# Designing a minibinder for a bacterial sulfotransferase family protein

The binder covers a mostly helical surface of this bacterial sulfotransferase family protein, where leucines, a tyrosine and a methionine lie among lysines and arginines. All structures and binding outcomes here come from computer prediction, with no laboratory measurement behind them.

Target sequence: MKTRKVFCLGFQKTGTSSLGLALEKLGYRVAGYYQFRDYGKNFDTTWDDLRDRALATAQDFDAAQDTPWPLLYRDLDTAFPGSRFIHITRARDAWIDSARKDFADHPNAIHQLIYGSPYPLGHEEAWLARYDRHNAEVQAYFADRPDDFISLDLNKGEVNWTNLCRFLGDPEPGLPWPHANTRRVKSLKMKYYRMLNRLGLQA

Starting binder, 73 residues: MNKEEFRKVLLEKLKDVDDKKSIITVMFNVATDFVPDDDSEEGEEVEEDFDELMEEAFKSKESLVKALKELNK

Predicted complex (target, then binder):
Amino acid sequence: MKTRKVFCLGFQKTGTSSLGLALEKLGYRVAGYYQFRDYGKNFDTTWDDLRDRALATAQDFDAAQDTPWPLLYRDLDTAFPGSRFIHITRARDAWIDSARKDFADHPNAIHQLIYGSPYPLGHEEAWLARYDRHNAEVQAYFADRPDDFISLDLNKGEVNWTNLCRFLGDPEPGLPWPHANTRRVKSLKMKYYRMLNRLGLQA
Amino acid sequence: MNKEEFRKVLLEKLKDVDDKKSIITVMFNVATDFVPDDDSEEGEEVEEDFDELMEEAFKSKESLVKALKELNK
């Protein structure tokens, strides 16, 4: 029953990887950062590049989460009428702490486009300002569309099977909520992406 | 054993999946259910098994299915 696409509009570091796994367990094919990984080191990358890649990618997927998907909600809404949008919020201090831990001072061209700096260490005010602005803009854009949009607070425990499945109209799968950020899940994901690359070269 | 259950679930989930890209996607999805924490011996066994099975999947679905059946009891 994947007749309507699902786009996660929570920024990276708000639990979107676990939402992505949950959507896959419900039968959605989920895109993410992997489809944009080649842009991360290319500082000539533009928003048009990211938009064009996202619109092409979404043709082959039922859902998407992670960078840069949340920033493209207007283009995705326009291109795929009837889509559903899931916003996740997290306390801003916890969010920036998580971003600093994961990204530190390691440059990424997509982060430059989103935040105005390629990494968060030493640039936390800009990252926080963009985070706050995104959350406000998404809520304002979807304000009158409760059938198409839900906002879930990670800190209130609202990111769960009950809320997700009620919103999507899918039955609950009888599984525990996924934990995508353990070391072993990250290791499996790295091996999986390496094999996807190998298969792409084989063709 | 958690490894035996992992392989049993994979055999069921892969019955109608023939394309290699789809096969490894299913393998990743199922494996995430069998590594609930970072410290268990059971999770480590599944993680190691995943590595071996991915190489078989790269060869062919037939090679993968053969490998999945060799350790089931």

Substitutions are always in the binder, and each variant is made from the best design so far.

## Helix 2 and the loop after it

Problem: Binder T25 packs against target Y192 and hydrogen-bonds to it. Is the T25L variant predicted to outperform the starting design?

Solution: Yes, and it is carried forward. The leucine gives up the hydrogen bond but touches target E24 and G27 as well as Y192, so broader packing probably outweighs the lost polar contact.

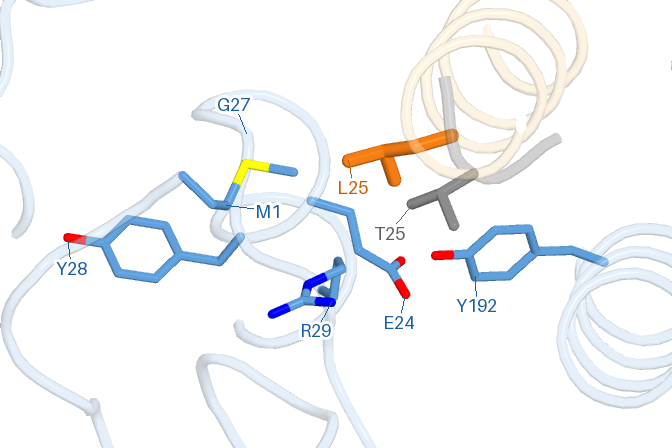
T25L near target E24, G27 and Y192, with the old side chain gray, the new one orange and target residues blue. These views use one predicted model apiece and draw its polar contacts as dashes; the text counts only contacts that most of the models share.

Problem: Binder V35 rests on target R184 and L188, D38 hydrogen-bonds to the backbone of target R183 and R184, and E55 pairs with target R198. Does V35T/D38K/E55L undermine predicted binding?

Solution: Yes, severely. T35 and K38 make no steady contact, L55 only grazes the target, and other loop bonds to R184 disappear. Removing acids beside a basic surface probably hurts, though no substitution is tested alone.

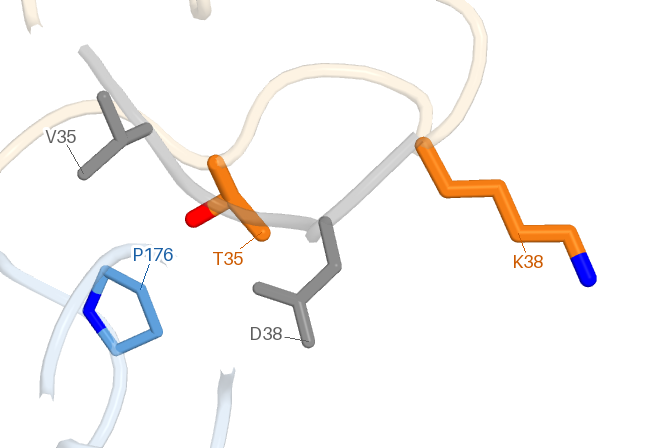
D38K and V35T with target P176, the old binder laid onto the new pose.

Problem: Binder K21 lies against target L196. Is K21A a predicted upgrade?

Solution: Yes, and it joins T25L. The alanine touches target L201, while binder I24 loses contact with target L199. These shifts explain little, but shedding a positive charge near target R29 may help.

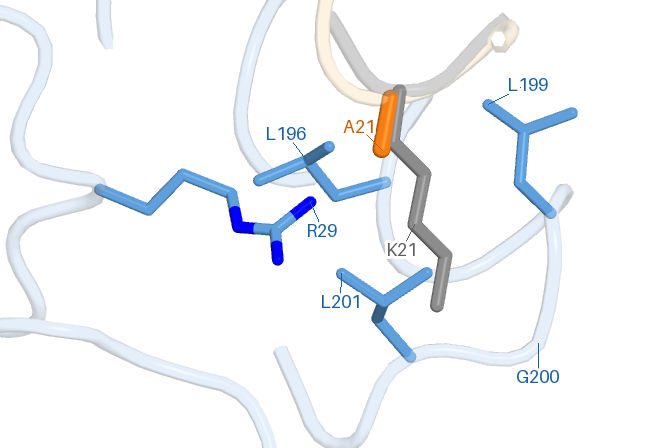
K21A among target R29, L196, L199 and L201.

## Helix 3 and its neighbours

Problem: Binder S40 hydrogen-bonds to target R184, G43 brushes it, and E47 forms a salt bridge with it. Would you expect S40F/G43A/E47L to destabilise the complex?

Solution: Yes, the predicted loss is large. F40 and A43 pack against R184, and L47 against target L188. Nonpolar contact seems a poor replacement for the arginine's polar partners, though the three effects cannot be separated.

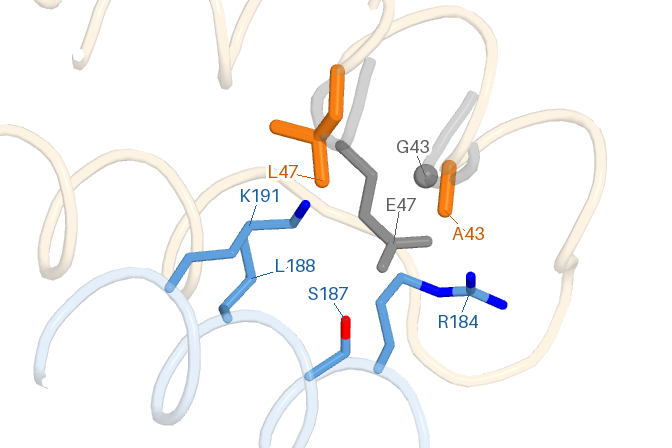
E47L and G43A near target R184, S187, L188 and K191.

Problem: Binder F50 sits against target L188 and K191. Is the F50Y variant predicted to bind more strongly?

Solution: No, it appears comparable and is not kept. Tyrosine retains both contacts and adds a hydrogen bond to the L188 backbone, which may only repay the cost of taking its hydroxyl out of water.

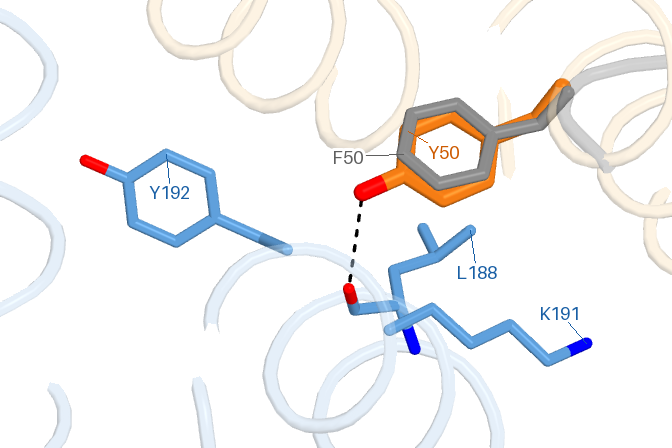
F50Y beside target L188, K191 and Y192.

Problem: Binder T32 touches target L21 and hydrogen-bonds to target K25. True or false: with T32V, predicted binding falls below that of the best design so far.

Solution: False; it holds level, and threonine stays. The similarly sized valine only skims target V185 and L188, suggesting that the hydrogen bond is dispensable.

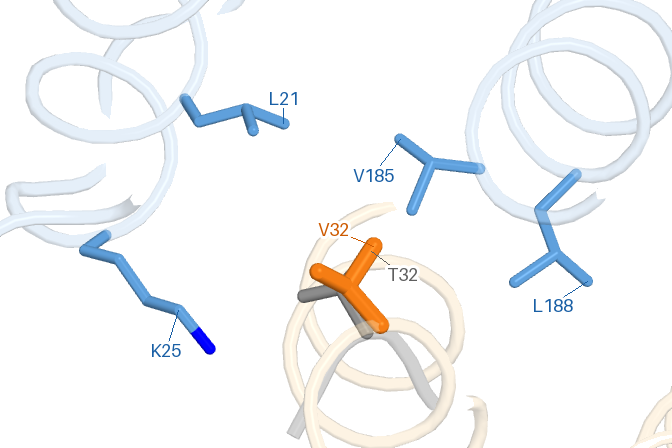
T32V among target L21, K25, V185 and L188.

Problem: Binder D38 holds the backbone of target R183 and R184, G43 lies near R184, and F58 covers target M195, R198 and L199. Is D38A/G43D/F58E predicted to outperform the best design so far?

Solution: No, it falls far short. A38 loses its hold and E58 leaves L199. A backbone hydrogen bond from D43 to R184 and a salt bridge from E58 to R198 apparently cannot compensate.

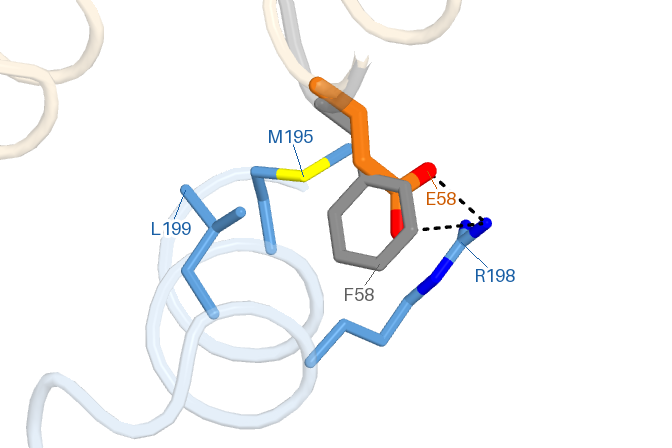
F58E beside target M195, R198 and L199.

## Across the helical face and its rim

Problem: Binder F28 nestles among target L21, E24, L188, K189 and Y192. Binder N29 packs and hydrogen-bonds with target E24 and K25, while L64 has no steady target contact. Does F28Y/N29T/L64V undermine predicted binding?

Solution: No, it improves it, and all three substitutions are carried forward. Y28 keeps the ring's contacts and adds a hydrogen bond to E24, T29 retains the packing, and V64 stays off the interface. Binder D39 also pairs with target R183. The tyrosine's bond is a plausible contributor, but no variant isolates it.

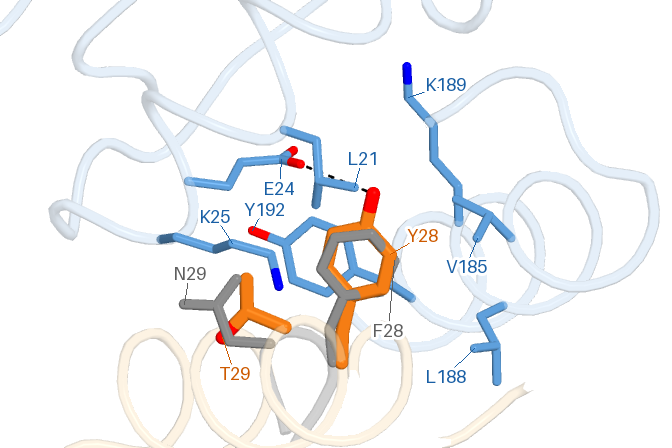
F28Y and N29T near target L21, E24, K25, L188, K189 and Y192.

Problem: Binder S22 has no lasting contact with the target. Is S22D a predicted upgrade?

Solution: No, it is a sideways move and is not kept. Binder D22 and D19 both form salt bridges with target R29, but such pairs probably earn little at the rim, where water competes.

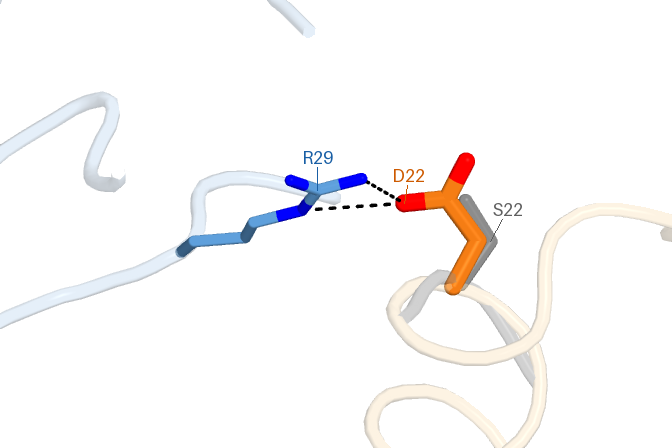
S22D beside target R29.

Problem: Binder D37, in the loop, leans on target T182. Would you expect D37A to destabilise the complex?

Solution: No, predicted stability is about the same, and aspartate stays. Alanine hardly reaches T182, and several loop backbone bonds to target R184 vanish, suggesting that these contacts are individually expendable.

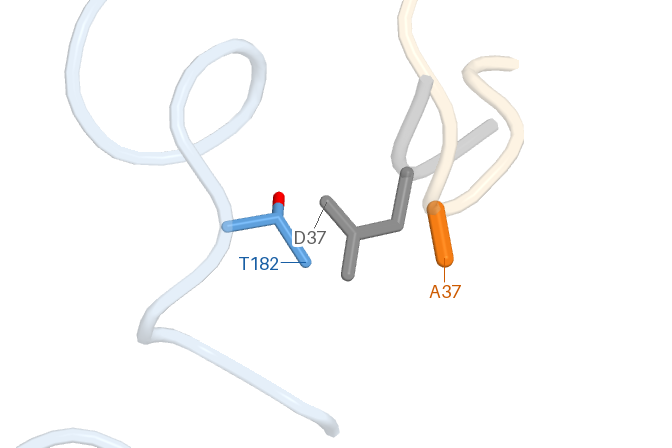
D37A beside target T182.

Problem: Binder F58 covers target M195, R198 and L199. Is the F58Y variant predicted to bind more strongly?

Solution: No, the two appear comparable, so phenylalanine remains. Tyrosine touches the same residues, presumably because the same six-membered ring does the packing.

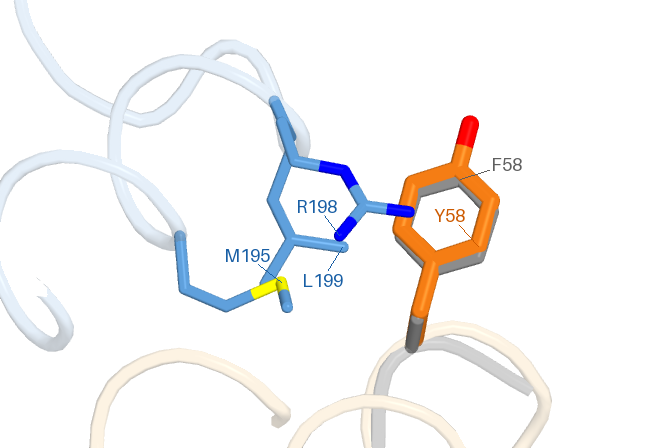
F58Y against target M195, R198 and L199.

Problem: Binder D38 makes a backbone hydrogen bond to target R184, E44 grazes that arginine, and F58 lies on the target's M195 patch. True or false: D38S/E44Q/F58H is predicted to bind less well than the best design so far.

Solution: True, by a wide margin. No reliable binding arrangement emerges, so contacts cannot explain the result. Losing acids near R184 and making the ring more polar could both contribute.

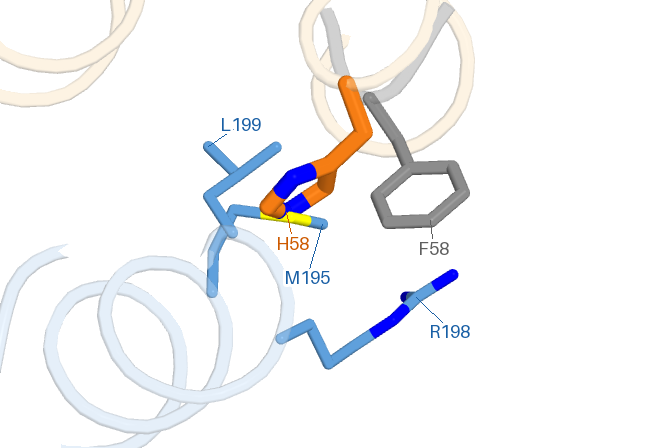
F58H near target M195, R198 and L199, with the variant laid onto the earlier pose.

Problem: Binder Y28 spans target L21, E24, L188, K189 and Y192, G43 brushes target R184, and F58 meets the M195 patch. Is Y28E/G43E/F58W predicted to outperform the best design so far?

Solution: No, it does far worse, and its placement on the target is uncertain. Glutamate would put a charge among leucines and near target E24, but either other substitution could also be responsible.

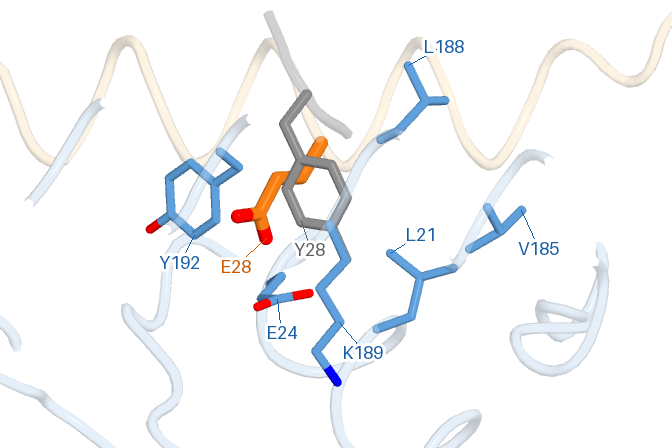
Y28E among target L21, E24, L188, K189 and Y192, overlaid on the earlier pose.

Problem: Binder Y28 packs between target L21 and Y192, D33 pairs with target K25, and D38 bonds to target R184. Does Y28V/D33Y/D38Q undermine predicted binding?

Solution: Yes, greatly, and no trustworthy complex is modelled. Valine probably leaves the ring's space underfilled, while the other substitutions remove acids from a basic neighbourhood. Their shares are unknown.

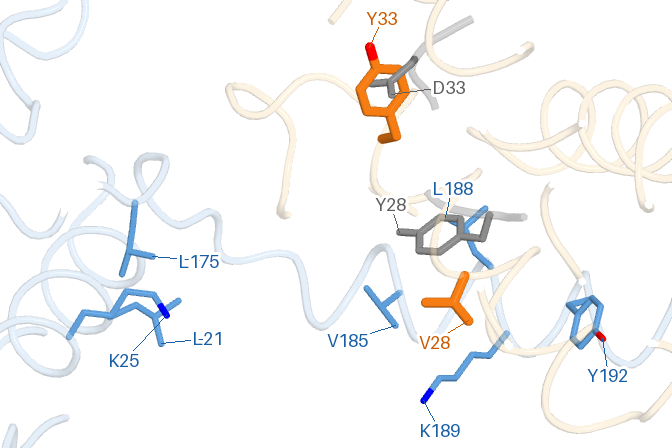
Y28V and D33Y with target L21, K25, L188, K189 and Y192.

Problem: Binder A21 lightly touches target R29 and L201, T32 contacts target L21, V185 and K25, and F58 covers the M195 patch. Is A21M/T32D/F58Q a predicted upgrade?

Solution: No, it is a steep downgrade with no dependable docking position. A charge beside nonpolar L21 and V185, or the missing ring at binder position 58, might explain it.

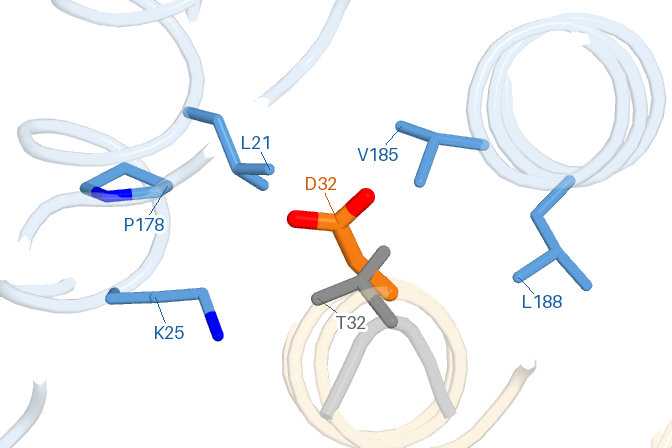
T32D near target L21, K25, V185 and L188, overlaid on the earlier pose.

## Helix 2 and the approach to target R184

Problem: Binder I24 packs against target Y192, M195, L196 and L199, T29 against target E24 and K25, and T32 against target L21 and V185. Would you expect I24L/T29Y/T32W to destabilise the complex?

Solution: Yes, heavily, according to the prediction. L24 loses L196, Y29 and W32 lose K25, and binder L25 and Y28 also shed contacts. The bulky rings may push helix 2 out of place.

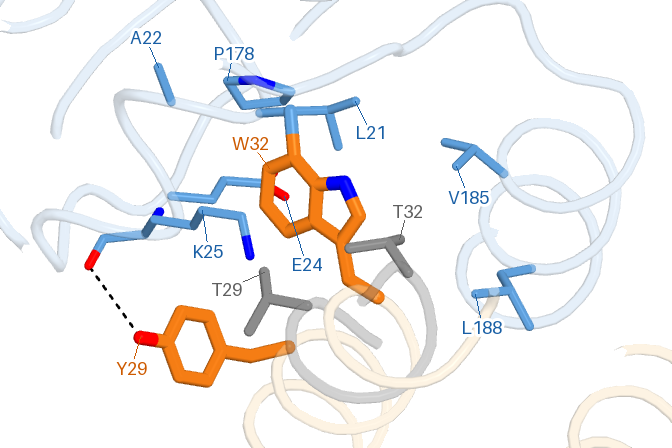
T32W and T29Y near target L21, E24, K25 and V185.

Problem: Binder G43 only just reaches target R184. Is the G43V variant predicted to bind more strongly?

Solution: No, it appears to bind more weakly. Valine makes no steady contact, and binder I24, V35 and P36 each lose one. Glycine may give the adjoining loop room or flexibility, which would fit the poorer results of every variant that replaces it.

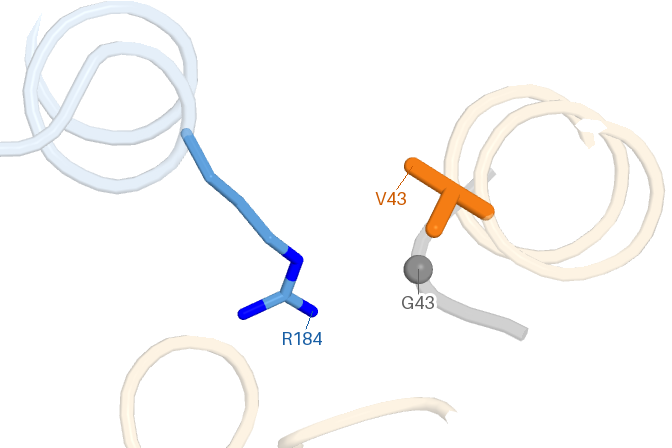
G43V beside target R184.

Problem: Binder T32 meets target L21, V185 and K25, D39 pairs with target R183, and E47 bonds to target R184, S187 and K191. True or false: T32W/D39E/E47G is predicted to bind less well than the best design so far.

Solution: True, far less well, and the prediction cannot place it with confidence. Tryptophan may crowd its site, while glycine removes two salt bridges and could loosen helix 3. No single cause is established.

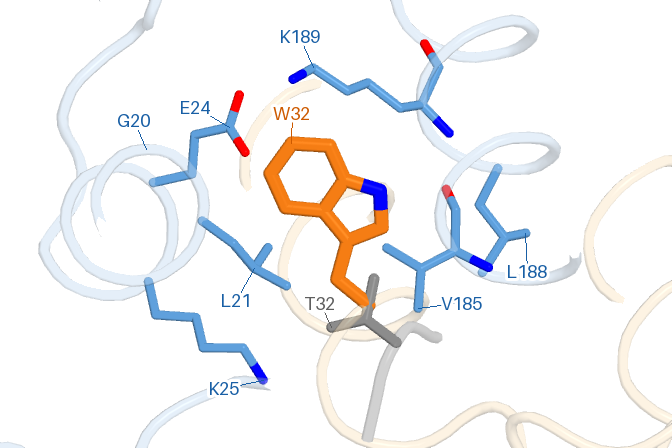
T32W among target L21, K25, V185 and L188, overlaid on the earlier pose.

## What this target wants

The best design overall carries K21A/T25L/F28Y/N29T/L64V. It has a confidently modelled interface and is predicted to bind far better than the start.

Final binder: MNKEEFRKVLLEKLKDVDDKASIILVMYTVATDFVPDDDSEEGEEVEEDFDELMEEAFKSKESVVKALKELNK

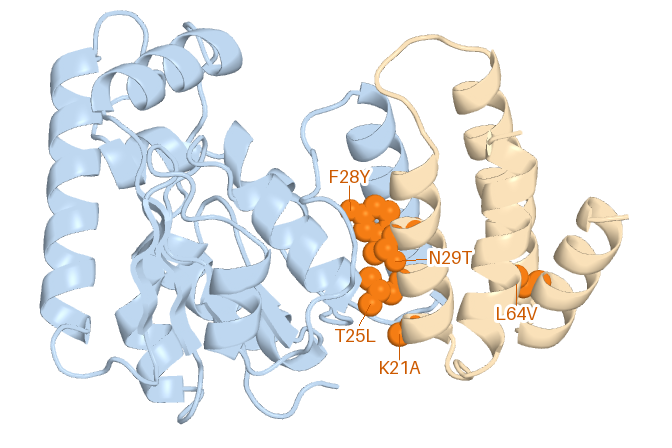
The final complex, with the target pale blue, the binder pale orange and side chains that differ from the start as orange spheres.

The predictions favor a nonpolar centre. Binder I24, L25 and an aromatic ring at position 28 surround target Y192, while F50, M54 and F58 follow the target helix from L188 to L199. Tyrosine serves about as well as phenylalanine at binder positions 50 and 58. Alanine is preferred to lysine at 21, threonine or valine suits 32, and glycine suits 43.

Around that centre, the predictions favor keeping binder D33, D38, D39, E47, D51 and E55 facing the target's lysines and arginines, although none is tested alone. Extra salt bridges at the rim bring no evident gain.

The substitutions to avoid are valine at binder position 43 and, more tentatively because they only appear in combinations, tryptophan or aspartate at 32, loss of the ring at 28, departures from phenylalanine or tyrosine at 58, and removal of D38 or E47.